Nanobody variants against acyl carrier protein

The starting design was a 121-residue nanobody (VHH), modelled against an acidic, largely helical face of acyl carrier protein. All structures and outcomes here came from computational prediction and may not match real binding.

Target sequence: MASIEERVVDIVSEQLGVDKDKITRETSFVNDLGADSLDTVELVMELEEEFDISIPDDSAEKIQKVGEAIDFIEKEKGEDA

Starting design: EVQLVESGGRLVRTGGSLRLSCAASGFTDGITFTGWFRQAPGKEREVVAAINASGRKTWHADFVKGRFTISRDNAKNTVYLQMNSLKPEDTAVYYCAVRYRDSSGRYYKYWGQGTQVTVSS

A model of the two together, with the target as the first chain:
Amino acid sequence: MASIEERVVDIVSEQLGVDKDKITRETSFVNDLGADSLDTVELVMELEEEFDISIPDDSAEKIQKVGEAIDFIEKEKGEDA
Amino acid sequence: EVQLVESGGRLVRTGGSLRLSCAASGFTDGITFTGWFRQAPGKEREVVAAINASGRKTWHADFVKGRFTISRDNAKNTVYLQMNSLKPEDTAVYYCAVRYRDSSGRYYKYWGQGTQVTVSS
Repeated sequence: MASIEERVVDIVSEQLGVDKDKITRETSFVNDLGADSLDTVELVMELEEEFDISIPDDSAEKIQKVGEAIDFIEKEKGEDA
Repeated sequence: EVQLVESGGRLVRTGGSLRLSCAASGFTDGITFTGWFRQAPGKEREVVAAINASGRKTWHADFVKGRFTISRDNAKNTVYLQMNSLKPEDTAVYYCAVRYRDSSGRYYKYWGQGTQVTVSS
């Protein structure tokens, strides 16, 4: 079973066309991967579908790096509880 | 050849309703995401609503929530934007955009040419 981190990295790699090996928790969607507003909305929606969660716009605005996305999802799924 | 055609834009009065269509052709099963954008004169293009490939997840910007609804008809490969309670502020050129994965696995973004919506007082 793939970890939340692996699943997030897979989604980011496919959506932004970036090699998985180049993605770290410090990777910025906008600054490092060149995501635009469409990419950002798409990414959030794919994460919501993959993990069956809801990401409010206020929370999505705070998610700027891959690690922050992973942390948010882990919190919502309760894996660090 | 891949093609996006927006239609349905016209002049309507404040409080009116309008449905925009974004018909995709030349795409196989590769469309992963569709969004509606708008651009008013002198403004930046802004995302209005989005829908994923399955149609299970939708997103709407706060400035249109409760008034606009995105939907899709996968049999026709068409995405709709239902616009209700229209305001003069909604006047803009409306564009659809898709993310498409071709047969080689590459992702592309395609934009339509736009359809003009004008909301009069």

Numbering runs sequentially along each chain, without an antibody scheme. The binder's Phe33, Phe37, Val47 and Trp59 covered a hydrophobic patch formed by target Leu38, Val41 and Met45. Around it, CDR3 formed salt bridges: Arg99 with target Asp39 and Glu42, Arg101 with target Glu14, and Lys109 with target Asp36 and Asp39. Each candidate was compared with the reference, the best design so far, beginning with this one.

For N52S+R99K+R101Q, the model expected binding to hold, and the reference stayed. In CDR2, Ser52 lost the hydrogen bond from Asn52 to target Glu49, and in CDR3, Gln101 gave up the salt bridge to target Glu14. Lys99 still paired with target Asp39 and Glu42, though it no longer bonded to the Gln15 backbone. The lost links therefore seemed dispensable while position 99 remained positive.

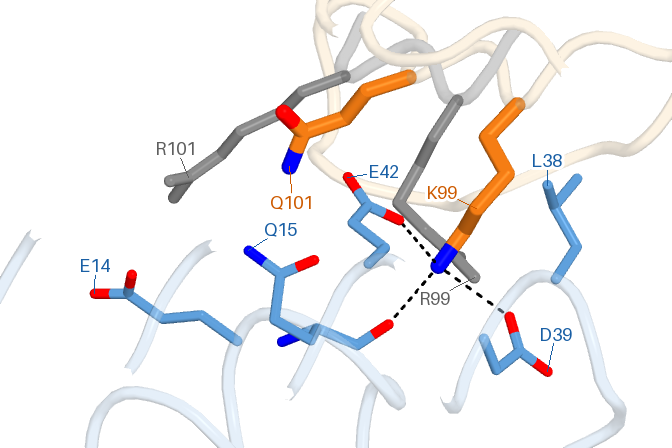
R99K+R101Q near target Glu14, Asp39 and Glu42, with old side chains gray, new ones orange and target residues blue. Each close-up shows one of several predicted models, with close polar atoms joined by dashes; the text counts only contacts that most of the models share.

Grafting T32V+N52D+K109S onto the reference loosened its predicted grip. The candidate could not be placed reliably, so only the old contacts offered clues. Val32 lacked the hydroxyl of Thr32, which had bonded to target Glu42, Asp52 put a negative charge where target Glu49 had been the partner, and Ser109 could not form salt bridges with target Asp36 and Asp39. Any of these may have contributed.

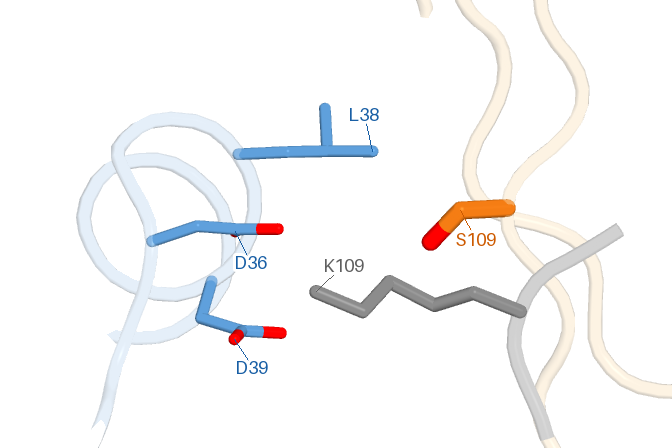
K109S with target Asp36, Leu38 and Asp39.

All told, the F33Y+W59A candidate was predicted to bind more weakly. Its position on the target was uncertain. Phe33 in CDR1 and Trp59 in CDR2 had both rested against target Val41 and Met45, so adding a hydroxyl to one ring and removing the other side chain's rings plausibly spoiled that hydrophobic cover.

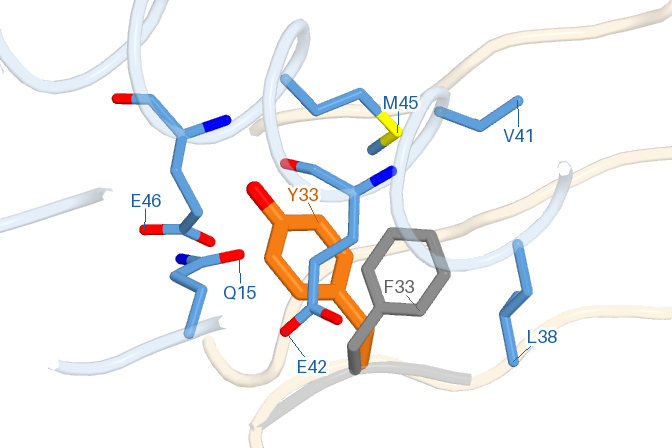
F33Y laid onto the reference pose, near target Leu38, Val41, Glu42 and Met45.

With F33Y+N52L+W59I, the modelled hold on the target was far looser. No dependable binding geometry emerged. Leucine could not replace the side-chain hydrogen bonding of Asn52, the partner of target Glu49. Isoleucine kept position 59 hydrophobic but lacked tryptophan's broad face and its donor for target Asp57. The shares of these changes and of Tyr33 could not be separated.

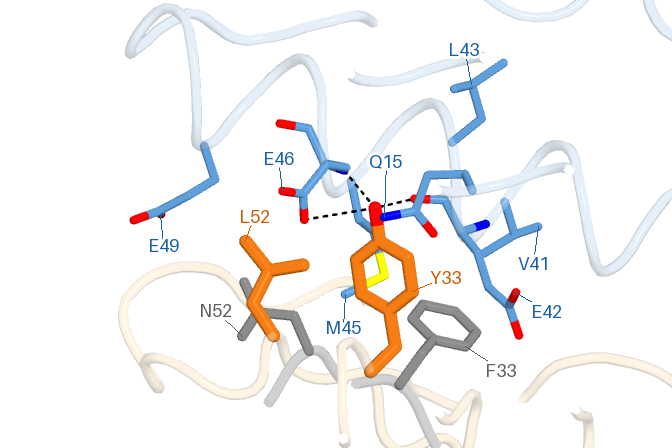
F33Y+N52L with target Val41, Glu42, Met45 and Glu49.

Candidate T32Y+T58Y came out about level in predicted affinity and was not kept. Tyr32 in CDR1 lost the hydrogen bond to target Glu42 and found no steady partner, while position 58 in CDR2 only grazed target Met45 before and after. Elsewhere, binder Arg99 gained contact with target Leu38, and binder Trp59 lost its packing against Met45.

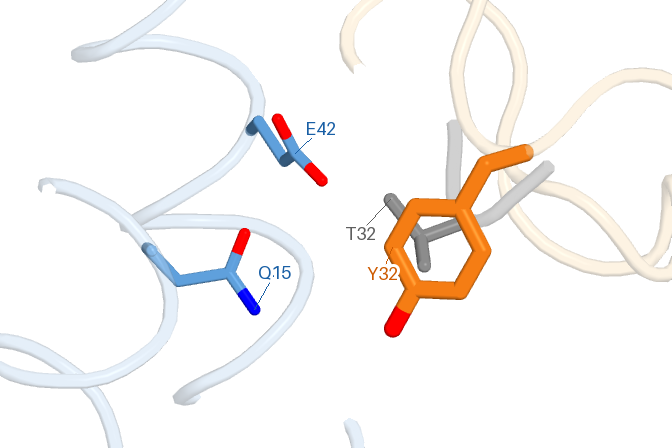
T32Y with target Gln15 and Glu42.

For F33H+T58I+W59L, binding was expected to fall. The model did not settle on a placement. Binder Thr58 had hardly engaged the target, so the likelier causes were the more polar histidine at 33 and the smaller leucine at 59, both replacing aromatic residues that had lain over target Val41 and Met45.

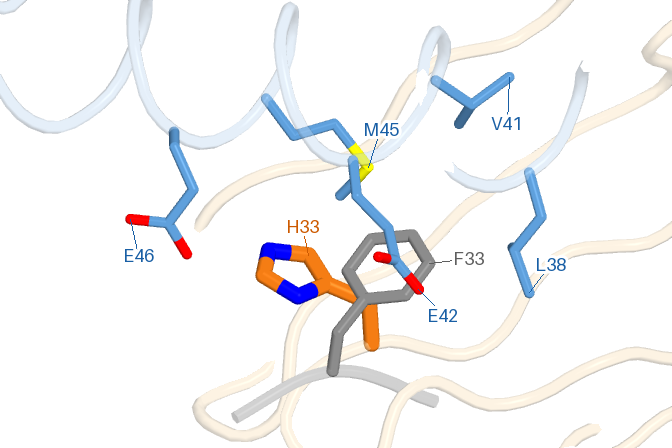
F33H with target Leu38, Val41, Glu42 and Met45.

Adding K57W+Y107N to the reference weakened its computed grip. Lys57 in CDR2 had lain against target Glu48 and Glu49, and Tyr107 in CDR3 against target Glu14. The new contacts could not be read with confidence, but losing a positive charge beside acidic residues, or an aromatic surface at 107, could have accounted for the decline.

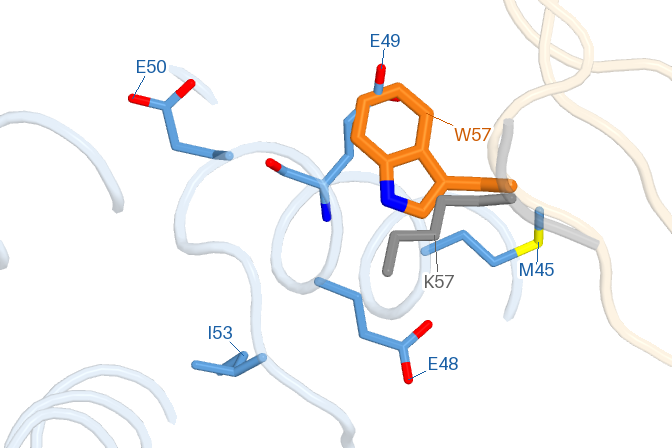
K57W laid onto the reference pose, near target Met45, Glu48 and Glu49.

Overall, I51L+S54Y+R101K was predicted to bind much like the reference, which stayed in place. Binder Leu51, like isoleucine, only brushed target Met45. Tyr54 lost the serine's hydrogen bond to target Glu49, and Lys101 barely reached target Glu14. As with R101Q, losing that salt bridge carried no evident cost, suggesting that it was peripheral.

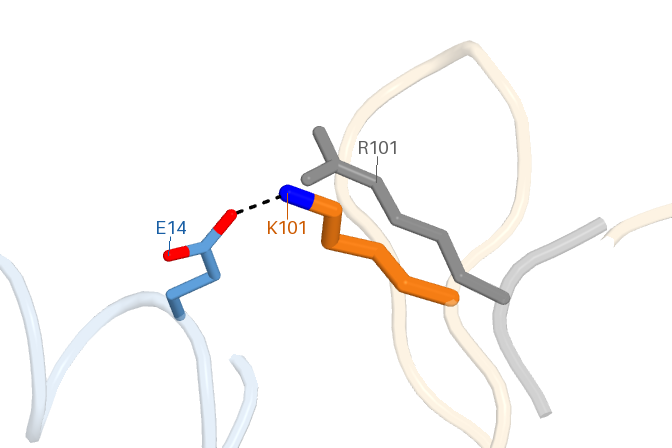
R101K with target Glu14.

With T58D+A97W, the modelled hold became tighter, and this candidate became the reference. Ala97 in CDR3 had scarcely reached target Leu38, whereas Trp97 pressed against Leu38 and Glu42 and hydrogen-bonded to the latter. Binder Asp58 remained marginal to the interface, so the tryptophan seemed the likelier contributor, although it was not tested alone. Nearby, binder Ala50 gained contact with target Met45, while binder Phe33 lost target Leu38 and Val41 and now lay against Glu42, Met45 and Glu46.

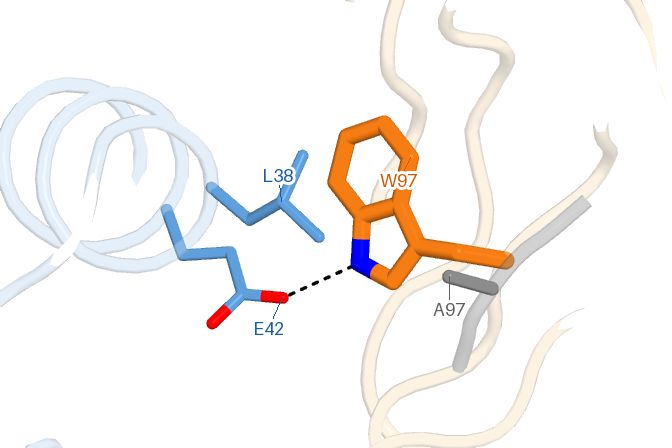
A97W with target Leu38 and Glu42.

Candidate D58T+Y107F gave roughly equal predicted affinity and was not adopted. Restoring binder Thr58 left the faint contact with target Met45 as it was. Phe107 kept the tyrosine's packing against target Glu14 and added Gln15, suggesting that the hydroxyl was not needed.

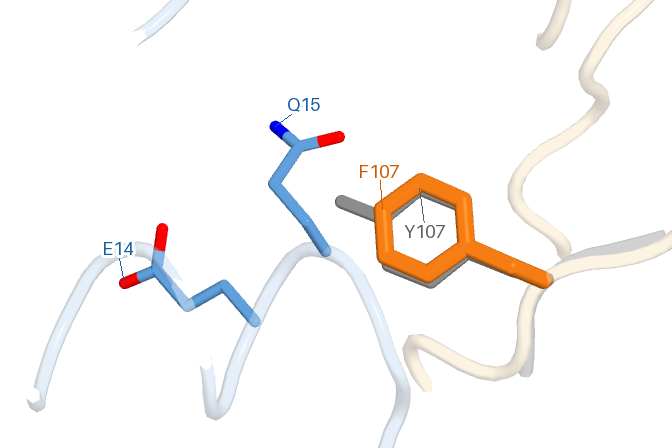
Y107F with target Glu14 and Gln15.

For F33I+D58T+Y107F, the model expected binding to stay about the same, so the reference was unchanged. Binder Ile33 retained target Glu42 and Met45 but not Glu46, and Phe107 rested on target Glu14. Binder Lys109 exchanged its salt bridge to target Asp36 for one to Glu42. Position 33 apparently did not require an aromatic ring.

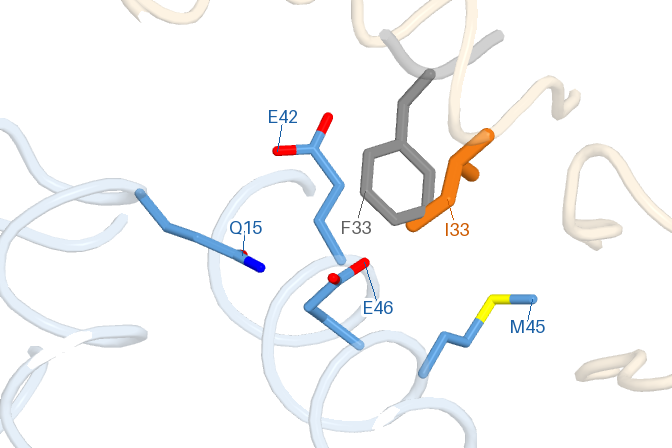
F33I with target Glu42, Met45 and Glu46.

Grafting D58F+W59Y onto the reference left its predicted grip about unchanged, and neither change was carried forward. Binder Phe58 stayed at the fringe. Tyr59 lost the hydrogen bond to target Asp57 but still covered target Val41 and Met45, so the aromatic face may have mattered more than the bond. Hydrogen bonds gained from binder Ser54 to target Glu49 and from binder Lys57 to the target's Ile53 backbone may also have compensated.

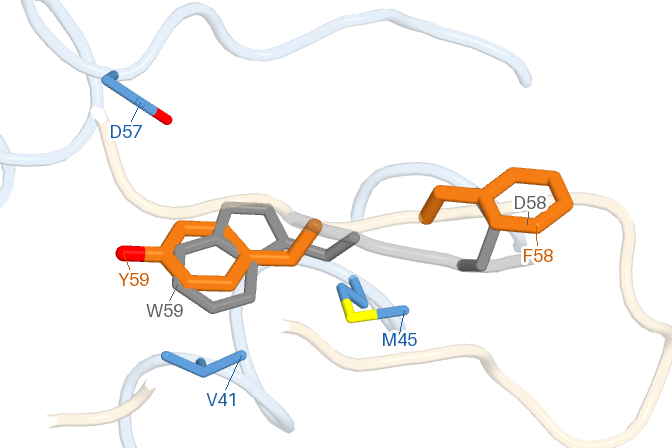
D58F+W59Y with target Val41, Met45 and Asp57.

Taken together, W59L+K109F was predicted to bind far more weakly. There was no trustworthy model of the complex. Leu59 removed the aromatic cover over target Val41 and Met45, while Phe109 removed the charge that had paired with target Asp36 and Asp39. Weakening the hydrophobic and charged parts of the interface at once may explain the size of the drop.

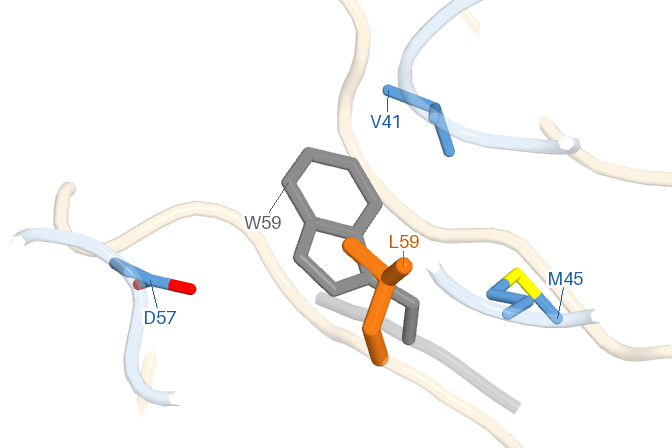
W59L with target Val41, Met45 and Asp57.

With F33L+A50V, the computed hold was looser. Binder Leu33 kept target Glu42 and Met45, and Val50 in CDR2 reached target Val41 as well as Met45. In the binder's framework, however, Phe37 lost target Leu38, and Val47 lost target Ser37 and Val41. The extra bulk at 50 may have held the framework away, though Leu33 could also have contributed.

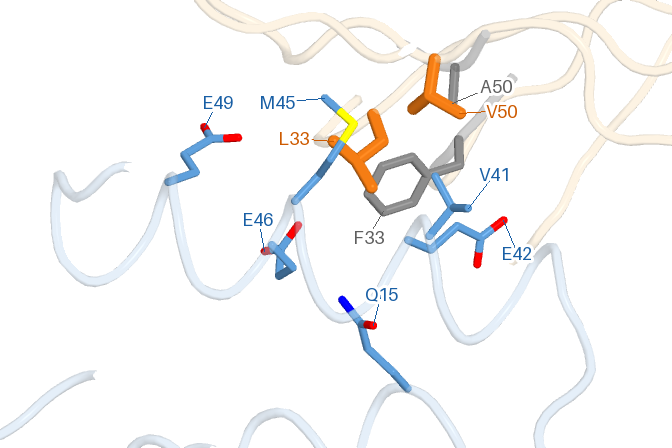
F33L+A50V with target Val41, Glu42 and Met45.

Candidate F33I+W97A+Y107F showed a large gain in predicted affinity and became the reference. Returning to Ala97 gave up the tryptophan's packing and hydrogen bond, but binder Ile33 now reached target Leu38 as well as Glu42 and Met45. Phe107 lay against target Gln15 instead of Glu14, binder Thr32 regained its bond to target Glu42, and binder Arg99 gained contact with Leu38. Ile33 and Phe107 had brought no predicted gain alongside Trp97 and Thr58. A small residue at 97 may have let isoleucine settle onto the patch, although the two candidates also differed at 58.

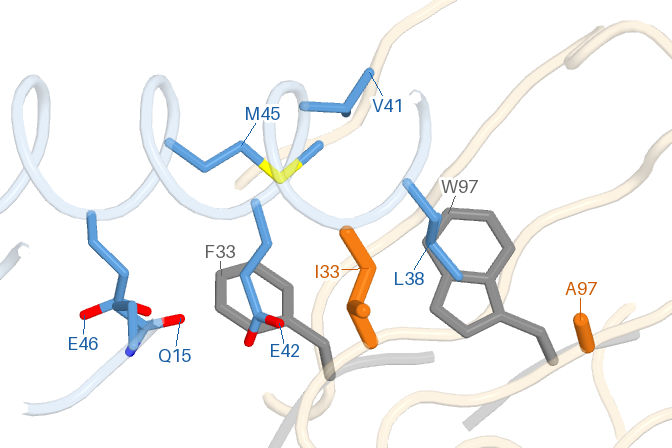
F33I+W97A with target Leu38, Val41, Glu42 and Met45.

For K57L+Y100D+F107Y, the model expected binding to fall sharply. It offered no reliable arrangement of the two chains. Leu57 could not keep the lysine's salt bridge to target Glu48, and Asp100, at a CDR3 position without steady contact, added negative charge to a binder facing an acidic protein. These seemed likelier causes than Tyr107, which earlier references had carried.

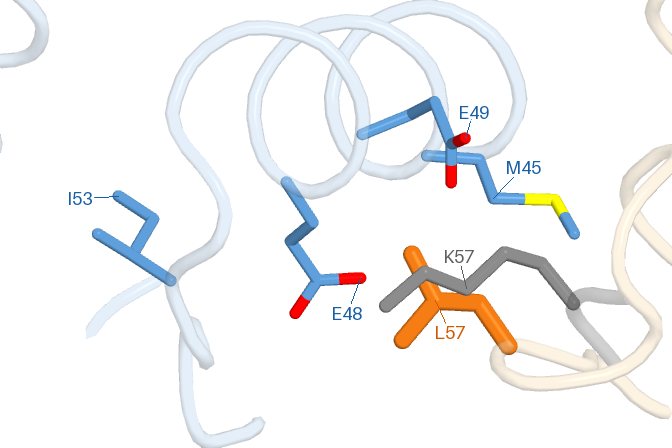
K57L with target Met45, Glu48 and Glu49.

The best design overall was the F33I+W97A+Y107F candidate. It differed from the start by F33I+T58D+Y107F and was predicted to bind far more strongly.

Final design: EVQLVESGGRLVRTGGSLRLSCAASGFTDGITITGWFRQAPGKEREVVAAINASGRKDWHADFVKGRFTISRDNAKNTVYLQMNSLKPEDTAVYYCAVRYRDSSGRFYKYWGQGTQVTVSS

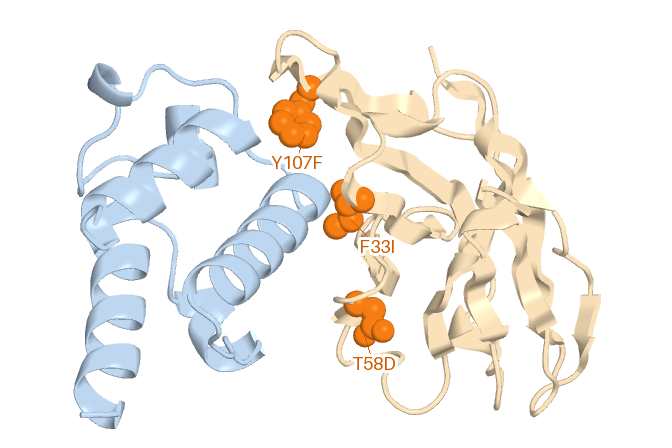
The final complex, with the target pale blue, the binder pale orange and the side chains of F33I+T58D+Y107F as orange spheres.

The predictions favored a binder that covered target Leu38, Val41 and Met45 with well-fitted hydrophobic side chains. The best combination had isoleucine at 33, alanine at 50 and 97, framework Phe37 and an aromatic residue at 59. Tryptophan held that last position, although tyrosine was tolerated in another candidate. Around this patch they favored positive charge: binder Arg99 against target Asp39 and Glu42, Lys109 against target Asp36 and Asp39, and Lys57 against target Glu48. Binder Arg56 and Lys65 added salt bridges to target Glu49 and Asp57 in the final model, and Phe107 offered a ring to target Gln15.

Binder positions 54, 58 and 101 appeared more permissive. The predictions disfavored candidates with a polar ring at 33, a nonaromatic residue at 59, leucine at 33 paired with valine at 50, loss of Lys57 or Lys109, or aspartate at 52 or 100. Because these changes always came in groups, they are best read as combinations to avoid, with the cost of each single change still uncertain.